# Designing a minibinder against a LysR family transcriptional regulator

The target is a LysR family transcriptional regulator from an unclassified Mesorhizobium, possibly a single domain of it.

Target sequence: MDHPYYSLPFLTELEMFEAFGRHRSLELAASEFNVAPDVVRRRIKAIEEELGVSLVARFGAGVTLTGPGEDLCRALSEIFRRASDVFGTLRR

Starting binder sequence: SEEEEEEEEIKERIKEYVIKILINYLKIAIEEARKNGLGSREIKKIIEEFGELIDKFIEELKQ

The predicted pose of the binder on its target:
């Protein structure tokens, strides 16, 4: 990861989902991880399949998340921010 | 109802998934702290921070 938004030790598909929800854009989320937009979309679909729940209602023009998607994105943003702060203190 | 049961199952799967991520972050944070020479008091504080994150996440999903 060349330019992570969060200073975290590894990349997960949930981080890509959170970034997608935060940006409301596959392109911007993909840029954050230095991957193609299709990679982000595929990883989110894999999460949905594993969990058995739809998180994204519309990936393209007029991006929308499902109710579970909105709730998860909001929770992940808080979690990742605080975890990132902890790791930041360790690297001083 | 079946809809309420399905919703609770979805919340449980999401909860398990996120908790696994947080536990992995905790393990890595403890390893980094030990490498940086932090003692038991600091490591205990890190464990408490991640415990609070897990508790807060679980509480948010119970709605």
């Amino acid at each position: 990861m060349d330019h992570p938004y969060y200073s975290l030790p590894f990349l997960t598909e949930l981080e890509m989902f959170e970034a997608f929800g935060r940006h409301r854009s596959l392109e911007l989320a993909a840029s954050e991880f230095n991957v193609a937009p299709d990679v982000v979309r595929r990883r989110i679909k894999a999460i949905e399949e594993e969990l058995g729940v739809s998180l994204v209602a519309r990936f393209g023009a007029g991006v929308t998340l499902t109710g579970p998607g909105e709730d998860l994105c909001r929770a992940l943003s808080e979690i990742f921010r605080r975890a990132s702060d902890v790791f930041g203190t360790l690297r001083r | 109802s079946e809809e309420e049961e399905e919703e609770e199952e979805i919340k449980e799967r999401i909860k398990e998934y996120v908790i696994k991520i947080l536990i992995n972050y905790l393990k890595i944070a403890i390893e980094e702290a030990r490498k940086n020479g932090l003692g038991s008091r600091e490591i205990k504080k890190i464990i408490e921070e991640f415990g609070e994150l897990i508790d807060k996440f679980i509480e948010e999903l119970k709605q």

Every structure and every effect on binding described here is a computational prediction, not a measurement.

## Helix 2 and its partner in the binder

The first mutant combines Glu49→Gln and Glu60→Met in the binder's helix 2 and is predicted to stabilize the complex. Gln49 still rests on the target's Val86 but gives up the salt bridge to its Arg82. Glu60 only grazed the target's Ala75, whereas Met60 lies against Arg74, Ala75 and Glu78. The added nonpolar packing may outweigh the lost charge pair, though the mutations are not tested separately. This becomes the best design so far.

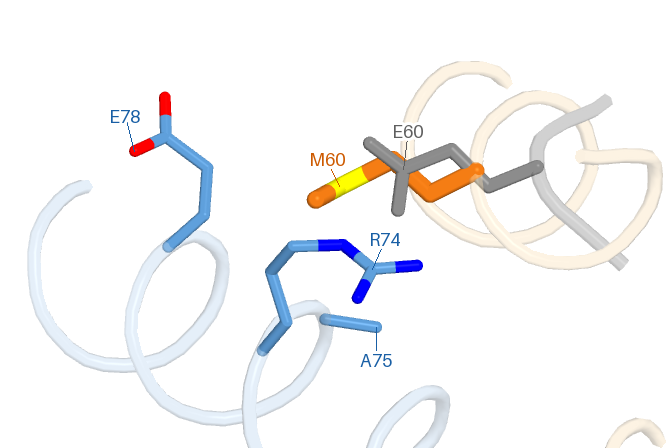
Glu60→Met beside the target's Arg74, Ala75 and Glu78, with the old side chain gray, the new one orange and target residues blue. Each close-up shows one of several predicted models, with close polar atoms joined by dashes; the text follows the consensus of the predictions, so the two can differ.

Ala29→Val and Ala33→Val in helix 1, together with Leu53→Tyr and Phe57→Leu in helix 2, rank far worse and are not kept. The alanines sat by the target's Phe87 and Leu90, Leu53 by its Arg82 and Ala83, and Phe57 by its Ala75 and Ile79. No reliable binding pose emerges. Three of the side chains grow, so crowding is plausible, but no single mutation can be blamed.

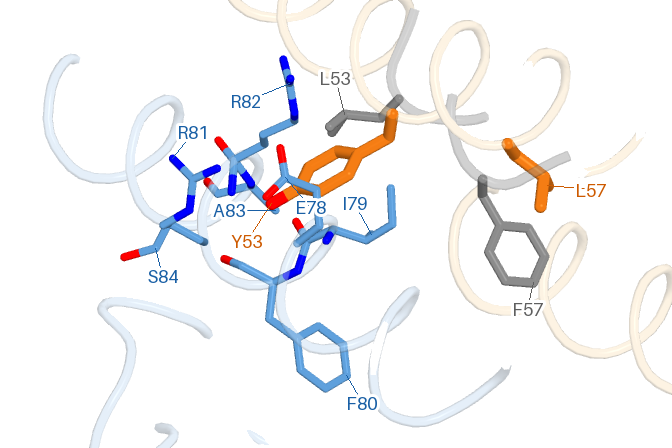
Leu53→Tyr and Phe57→Leu, laid onto the earlier design's pose, with target residues Glu78 to Ser84.

On its own, Phe50→Met is predicted to be strongly deleterious. The binder's Phe50 lay against the target's Val86, and with methionine the binder cannot be placed with confidence. A rigid ring may fill this space, or brace the binder's helices, better than a flexible chain. Phe50 stays.

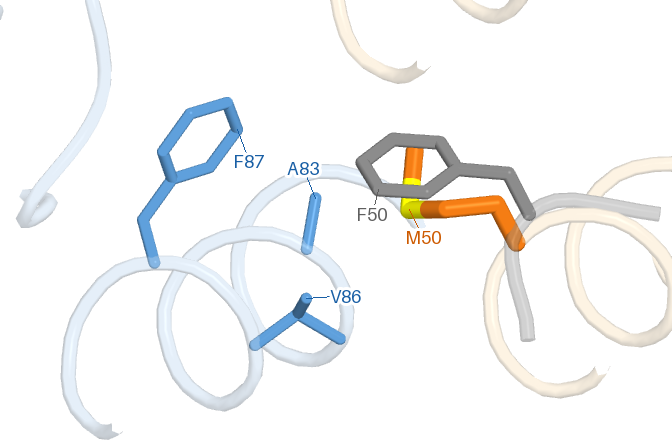
Phe50→Met near the target's Ala83, Val86 and Phe87.

## The target-facing side of helix 1

The pair Ala29→Phe and Glu32→His is predicted to destabilize the complex severely and is dropped. Ala29 touched the target's Phe87, and Glu32 lay along its Leu90 and Arg91. The mutant's pose is uncertain. A ring may not fit where a methyl group sufficed, although the histidine could also be responsible.

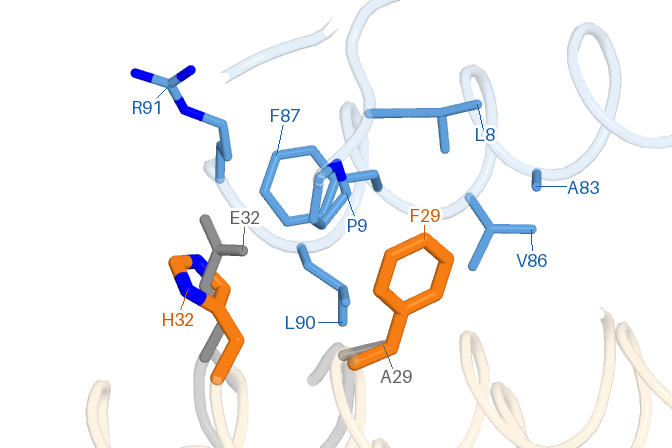
Ala29→Phe and Glu32→His among target residues including Val86, Phe87, Leu90 and Arg91.

With Tyr17→Gln and Tyr25→Met, the design ranks far worse. Tyr17 covered the target's Leu14, Glu50 and Leu51. Tyr25 met its Leu8, Pro9, Leu11, Phe80 and Phe87, and hydrogen-bonded to its Glu15. Replacing both rings probably removes too much nonpolar packing, and no dependable pose remains. The mutant is set aside.

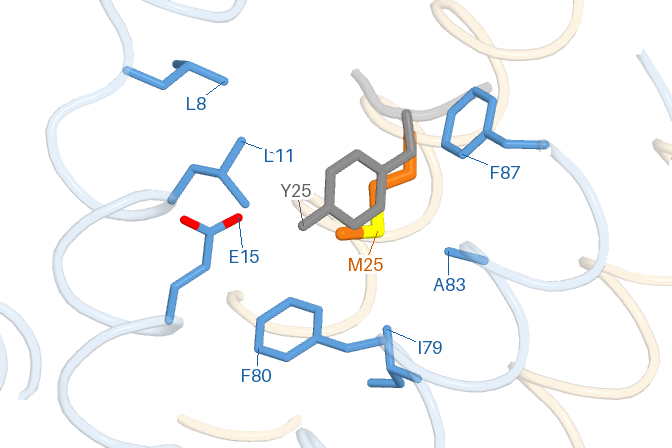
Tyr25→Met with target residues including Leu11, Glu15, Phe80 and Phe87.

Tyr17→Leu, Tyr25→Phe, Asn36→Arg and Leu38→Lys together are predicted to be beneficial. The binder shifts on the target. Leu17 contacts the target's Leu14, Leu51 and Leu72, while Phe25, with no hydroxyl to bond to Glu15, settles against its Ile79, Phe80 and Ala83. Arg36 trades a hydrogen bond to the backbone of the target's Leu90 for packing against Leu90 and Arg91. In the binder's loop, Lys38 lies on that same leucine, which Leu38 hardly reached.

Compared with the previous mutant, this suggests that positions 17 and 25 can do without tyrosine if suitable hydrophobic groups replace it. The credit cannot be divided, and all four mutations enter the best design so far.

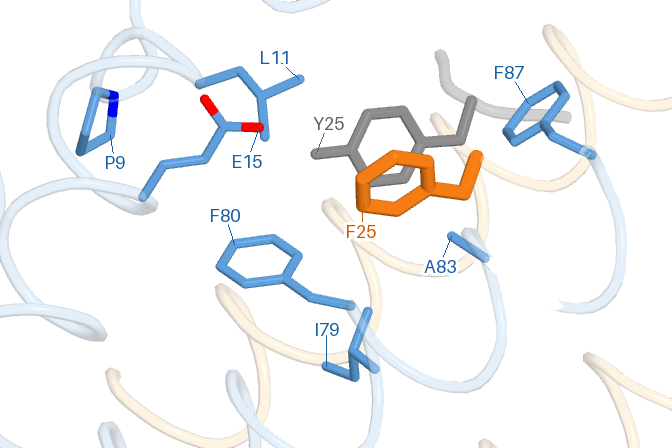
Tyr25→Phe with target residues including Glu15, Ile79, Phe80 and Ala83.

## The rim of the interface and the binder's loop

Glu4→Thr is predicted to be neutral and is not adopted. Near the start of the binder's helix 1, neither side chain makes lasting contact with the target, which probably explains the indifference.

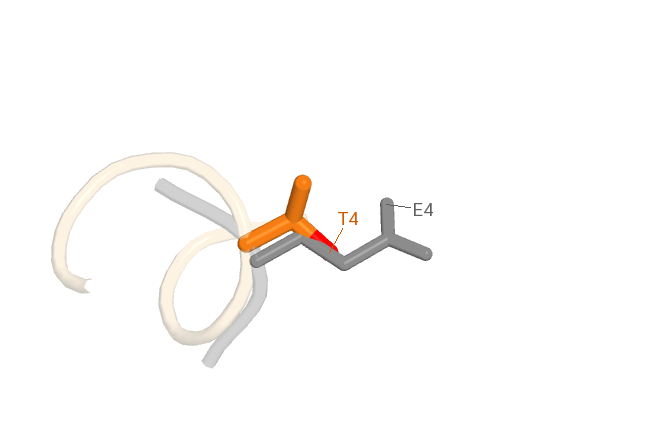
Glu4→Thr, with no target residue close enough to be drawn.

Asn24→Leu, also in helix 1, ranks far worse. Asn24 had no persistent partner on the target. Leu24 reaches the target's Leu8, while the binder's Phe57 loses touch with the target's Ile79. These changes do not clearly explain so large a drop, but they show that a new hydrophobic contact need not help. Asn24 is retained.

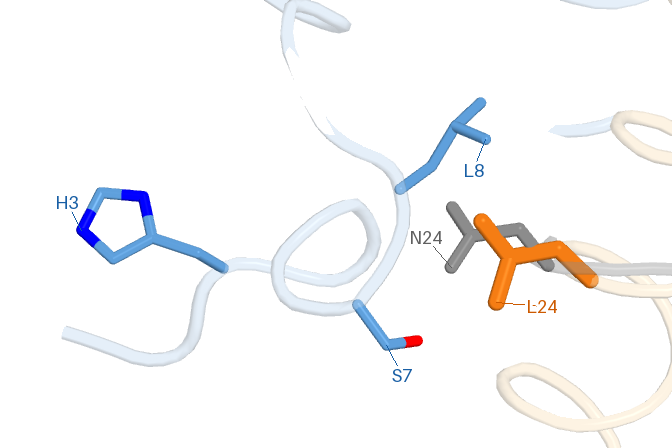
Asn24→Leu near the target's His3, Ser7 and Leu8.

A mutant carrying Ala29→Ser, Glu32→Val, Ile46→Thr and Glu52→Ser is predicted to be highly destabilizing. The original residues touched the target's Phe87, Leu90 and Val86 and formed a salt bridge with its Arg82, respectively. The mutant has no trustworthy pose. Hydroxyl groups facing nonpolar surface and the removal of a charge pair are both possible causes, and none of the mutations is kept.

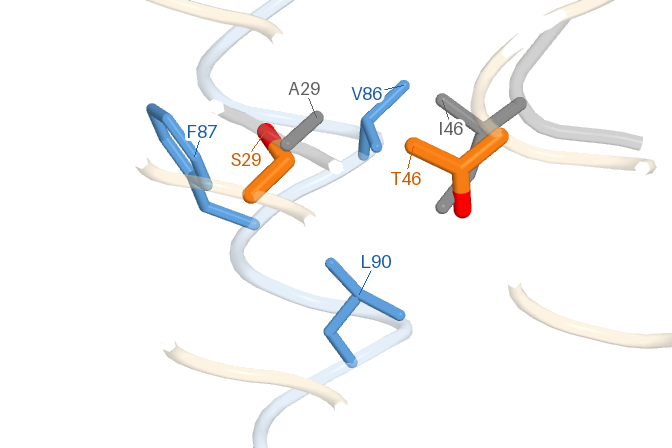
Ala29→Ser and Ile46→Thr beside the target's Val86, Phe87 and Leu90.

The charge reversal Lys38→Glu is predicted to be strongly deleterious. The binder's Lys38 lay against the target's Leu90, which glutamate only brushes. Lysine's longer hydrocarbon stem may cover that leucine better, and the charge itself may also matter. Lys38 stays.

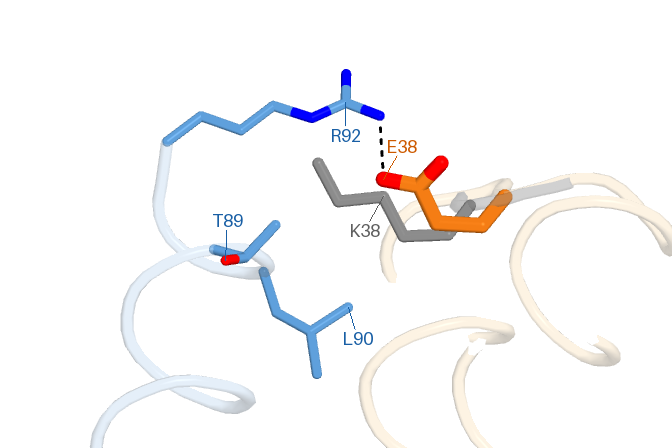
Lys38→Glu near the target's Thr89, Leu90 and Arg92.

Shortening two side chains with Glu32→Asp and Gln49→Asn makes the design rank far worse. Asp32 still touches the target's Leu90, and Asn49 keeps a backbone hydrogen bond with its Arg82 while adding another bond to that residue. However, the binder's Ile46 leaves the target's Val86, and its Arg36 comes near the target's like-charged Arg91. Those changes, or the lower helix propensity of aspartate and asparagine, may outweigh the extra bond. Both mutations are discarded.

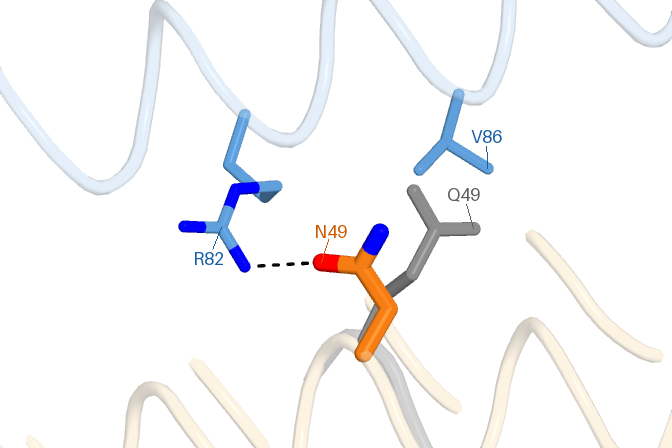
Gln49→Asn beside the target's Arg82 and Val86.

## Packing along both helices

Tested alone, Phe57→Leu is predicted to stabilize the complex. Leucine keeps the ring's partners on the target: Ala75, Glu78 and Ile79. The binder's Met60 now packs against the target's Arg74 and Ala75, and its Phe25 reaches Leu8, although Leu17 slips off the target's Leu14. The smaller side chain may let helix 2 sit more snugly. This is now the best design so far, and it suggests that Leu57 was not what sank the second mutant.

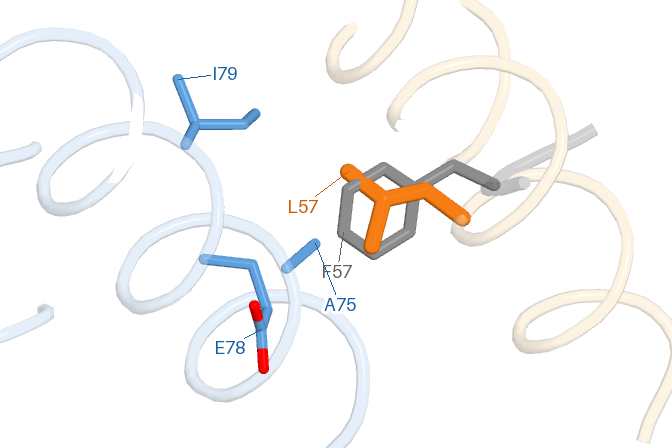
Phe57→Leu against the target's Ala75, Glu78 and Ile79.

Ile14→Leu with Ile21→Thr ranks about the same and is not carried forward. The binder's Leu14 keeps isoleucine's contacts with the target's Pro68 and Leu72. Thr21 holds on to the target's Leu8 and Ile79 but loses its Leu14, which the binder's Leu17 picks up. That exchange may offset the smaller side chain.

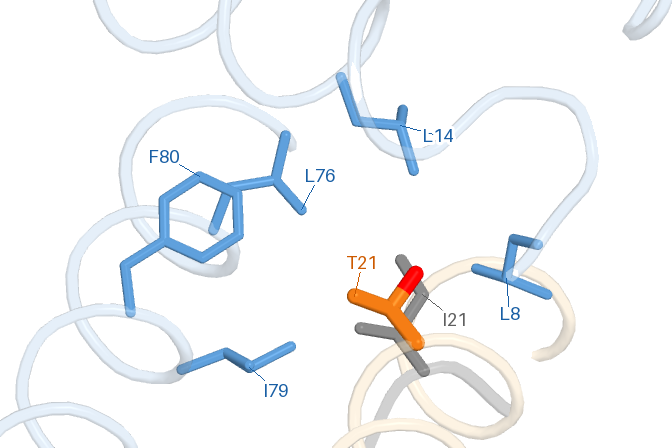
Ile21→Thr with target residues including Leu8, Leu14 and Ile79.

Together, Lys15→Ile and Ile28→Met are predicted to be beneficial. The binder's position 15 has no steady contact with the target before or after. Ile28 touched the target's Tyr5, Tyr6 and Phe87, whereas Met28 keeps only Phe87. The binder's Glu32 also comes to rest on Phe87, and its Arg36 gains a hydrogen bond to the backbone of the target's Arg91. A better fit at this end of helix 1 is plausible, though neither mutation is isolated. Both join the best design so far.

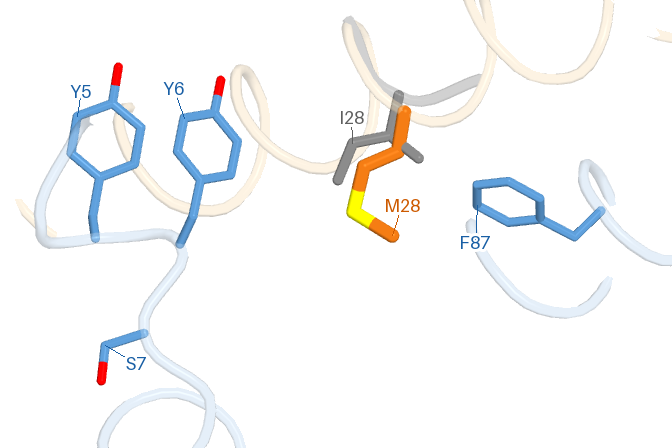
Ile28→Met near the target's Tyr5, Tyr6, Ser7 and Phe87.

Ile10→Thr is predicted to leave stability essentially unchanged. Threonine, branched like isoleucine, still meets the target's Val53 and Pro68, and the binder's Arg13 gains contact with Val53. This peripheral site seems to tolerate some polarity, but Ile10 remains.

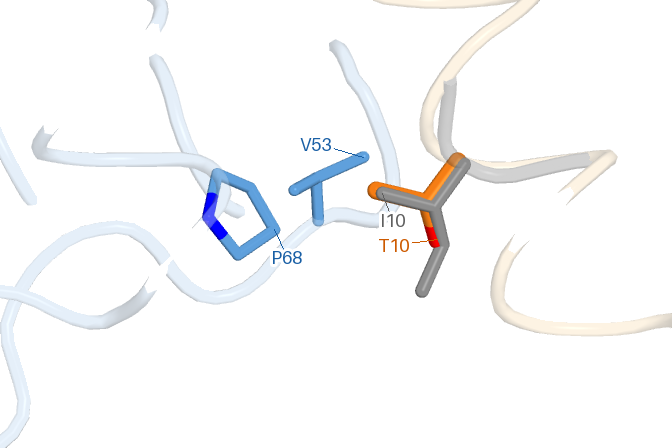
Ile10→Thr beside the target's Val53 and Pro68.

The combination of Phe25→His and Glu31→Lys ranks far worse and is rejected. Phe25 nestled among the target's Leu11, Ile79, Phe80 and Ala83, while Glu31 had no regular partner there. No convincing pose is found. A polar ring in that hydrophobic patch is the likelier cause, though the charge reversal cannot be excluded.

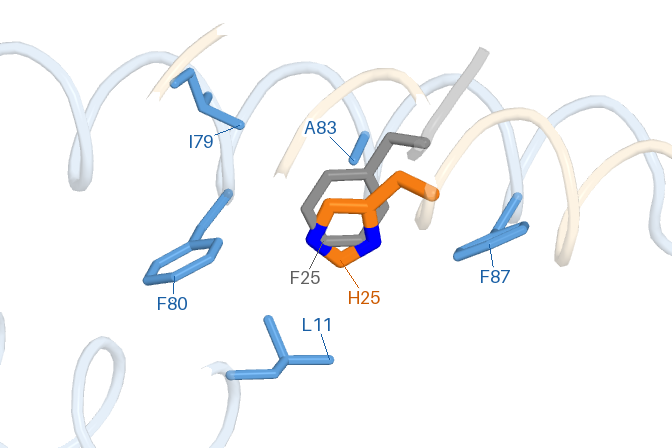
Phe25→His among the target's Leu11, Ile79, Phe80, Ala83 and Phe87.

## The whole interface

The best design overall carries Lys15→Ile, Tyr17→Leu, Tyr25→Phe, Ile28→Met, Asn36→Arg, Leu38→Lys, Glu49→Gln, Phe57→Leu and Glu60→Met. It ranks far better than the start, and its interface is predicted with confidence.

Final binder sequence: SEEEEEEEEIKERIIELVIKILINFLKMAIEEARKRGKGSREIKKIIEQFGELIDKLIEMLKQ

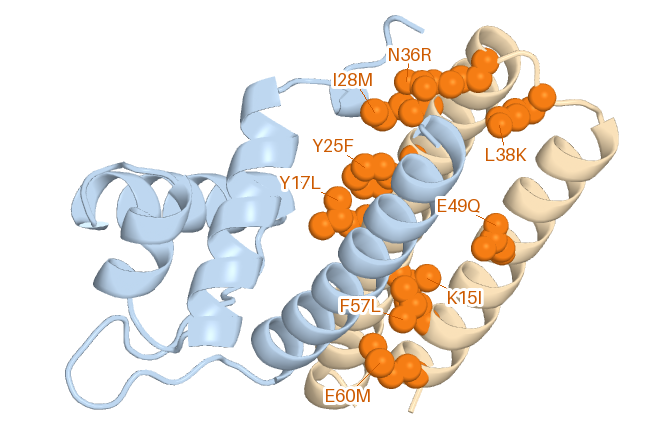
The whole final complex, with the target pale blue, the binder pale orange and side chains that differ from the start as orange spheres.

The predictions favor a largely hydrophobic face spread over both binder helices. On helix 1, that means leucine at 17 against the target's Leu51 and Leu72, phenylalanine at 25 in the patch around its Phe80, and methionine at 28 and a small alanine at 29 against its Phe87. On helix 2, it means isoleucine at 46 and phenylalanine at 50 by the target's Val86, leucines at 53 and 57 over its Ile79, and methionine at 60 by its Arg74 and Ala75.

Around the target's Leu90 and Arg91, the predictions favor long charged side chains that can also pack: the binder's Glu32, Arg36 and Lys38. Hydrogen bonds from the binder's Arg13 and Arg36 to the target's backbone, and a salt bridge from its Lys56 to the target's Glu78, complete the modelled interface. Binder positions 4, 10, 14 and 21 appear tolerant of the substitutions tried.

The clearest things to avoid are methionine at 50, leucine at 24 and glutamate at 38, each predicted to be strongly deleterious alone. The predictions also disfavor replacing Ala29, putting histidine or methionine at 25, making 17 or 46 polar, and shortening 32 and 49, although that evidence comes only from combined mutations.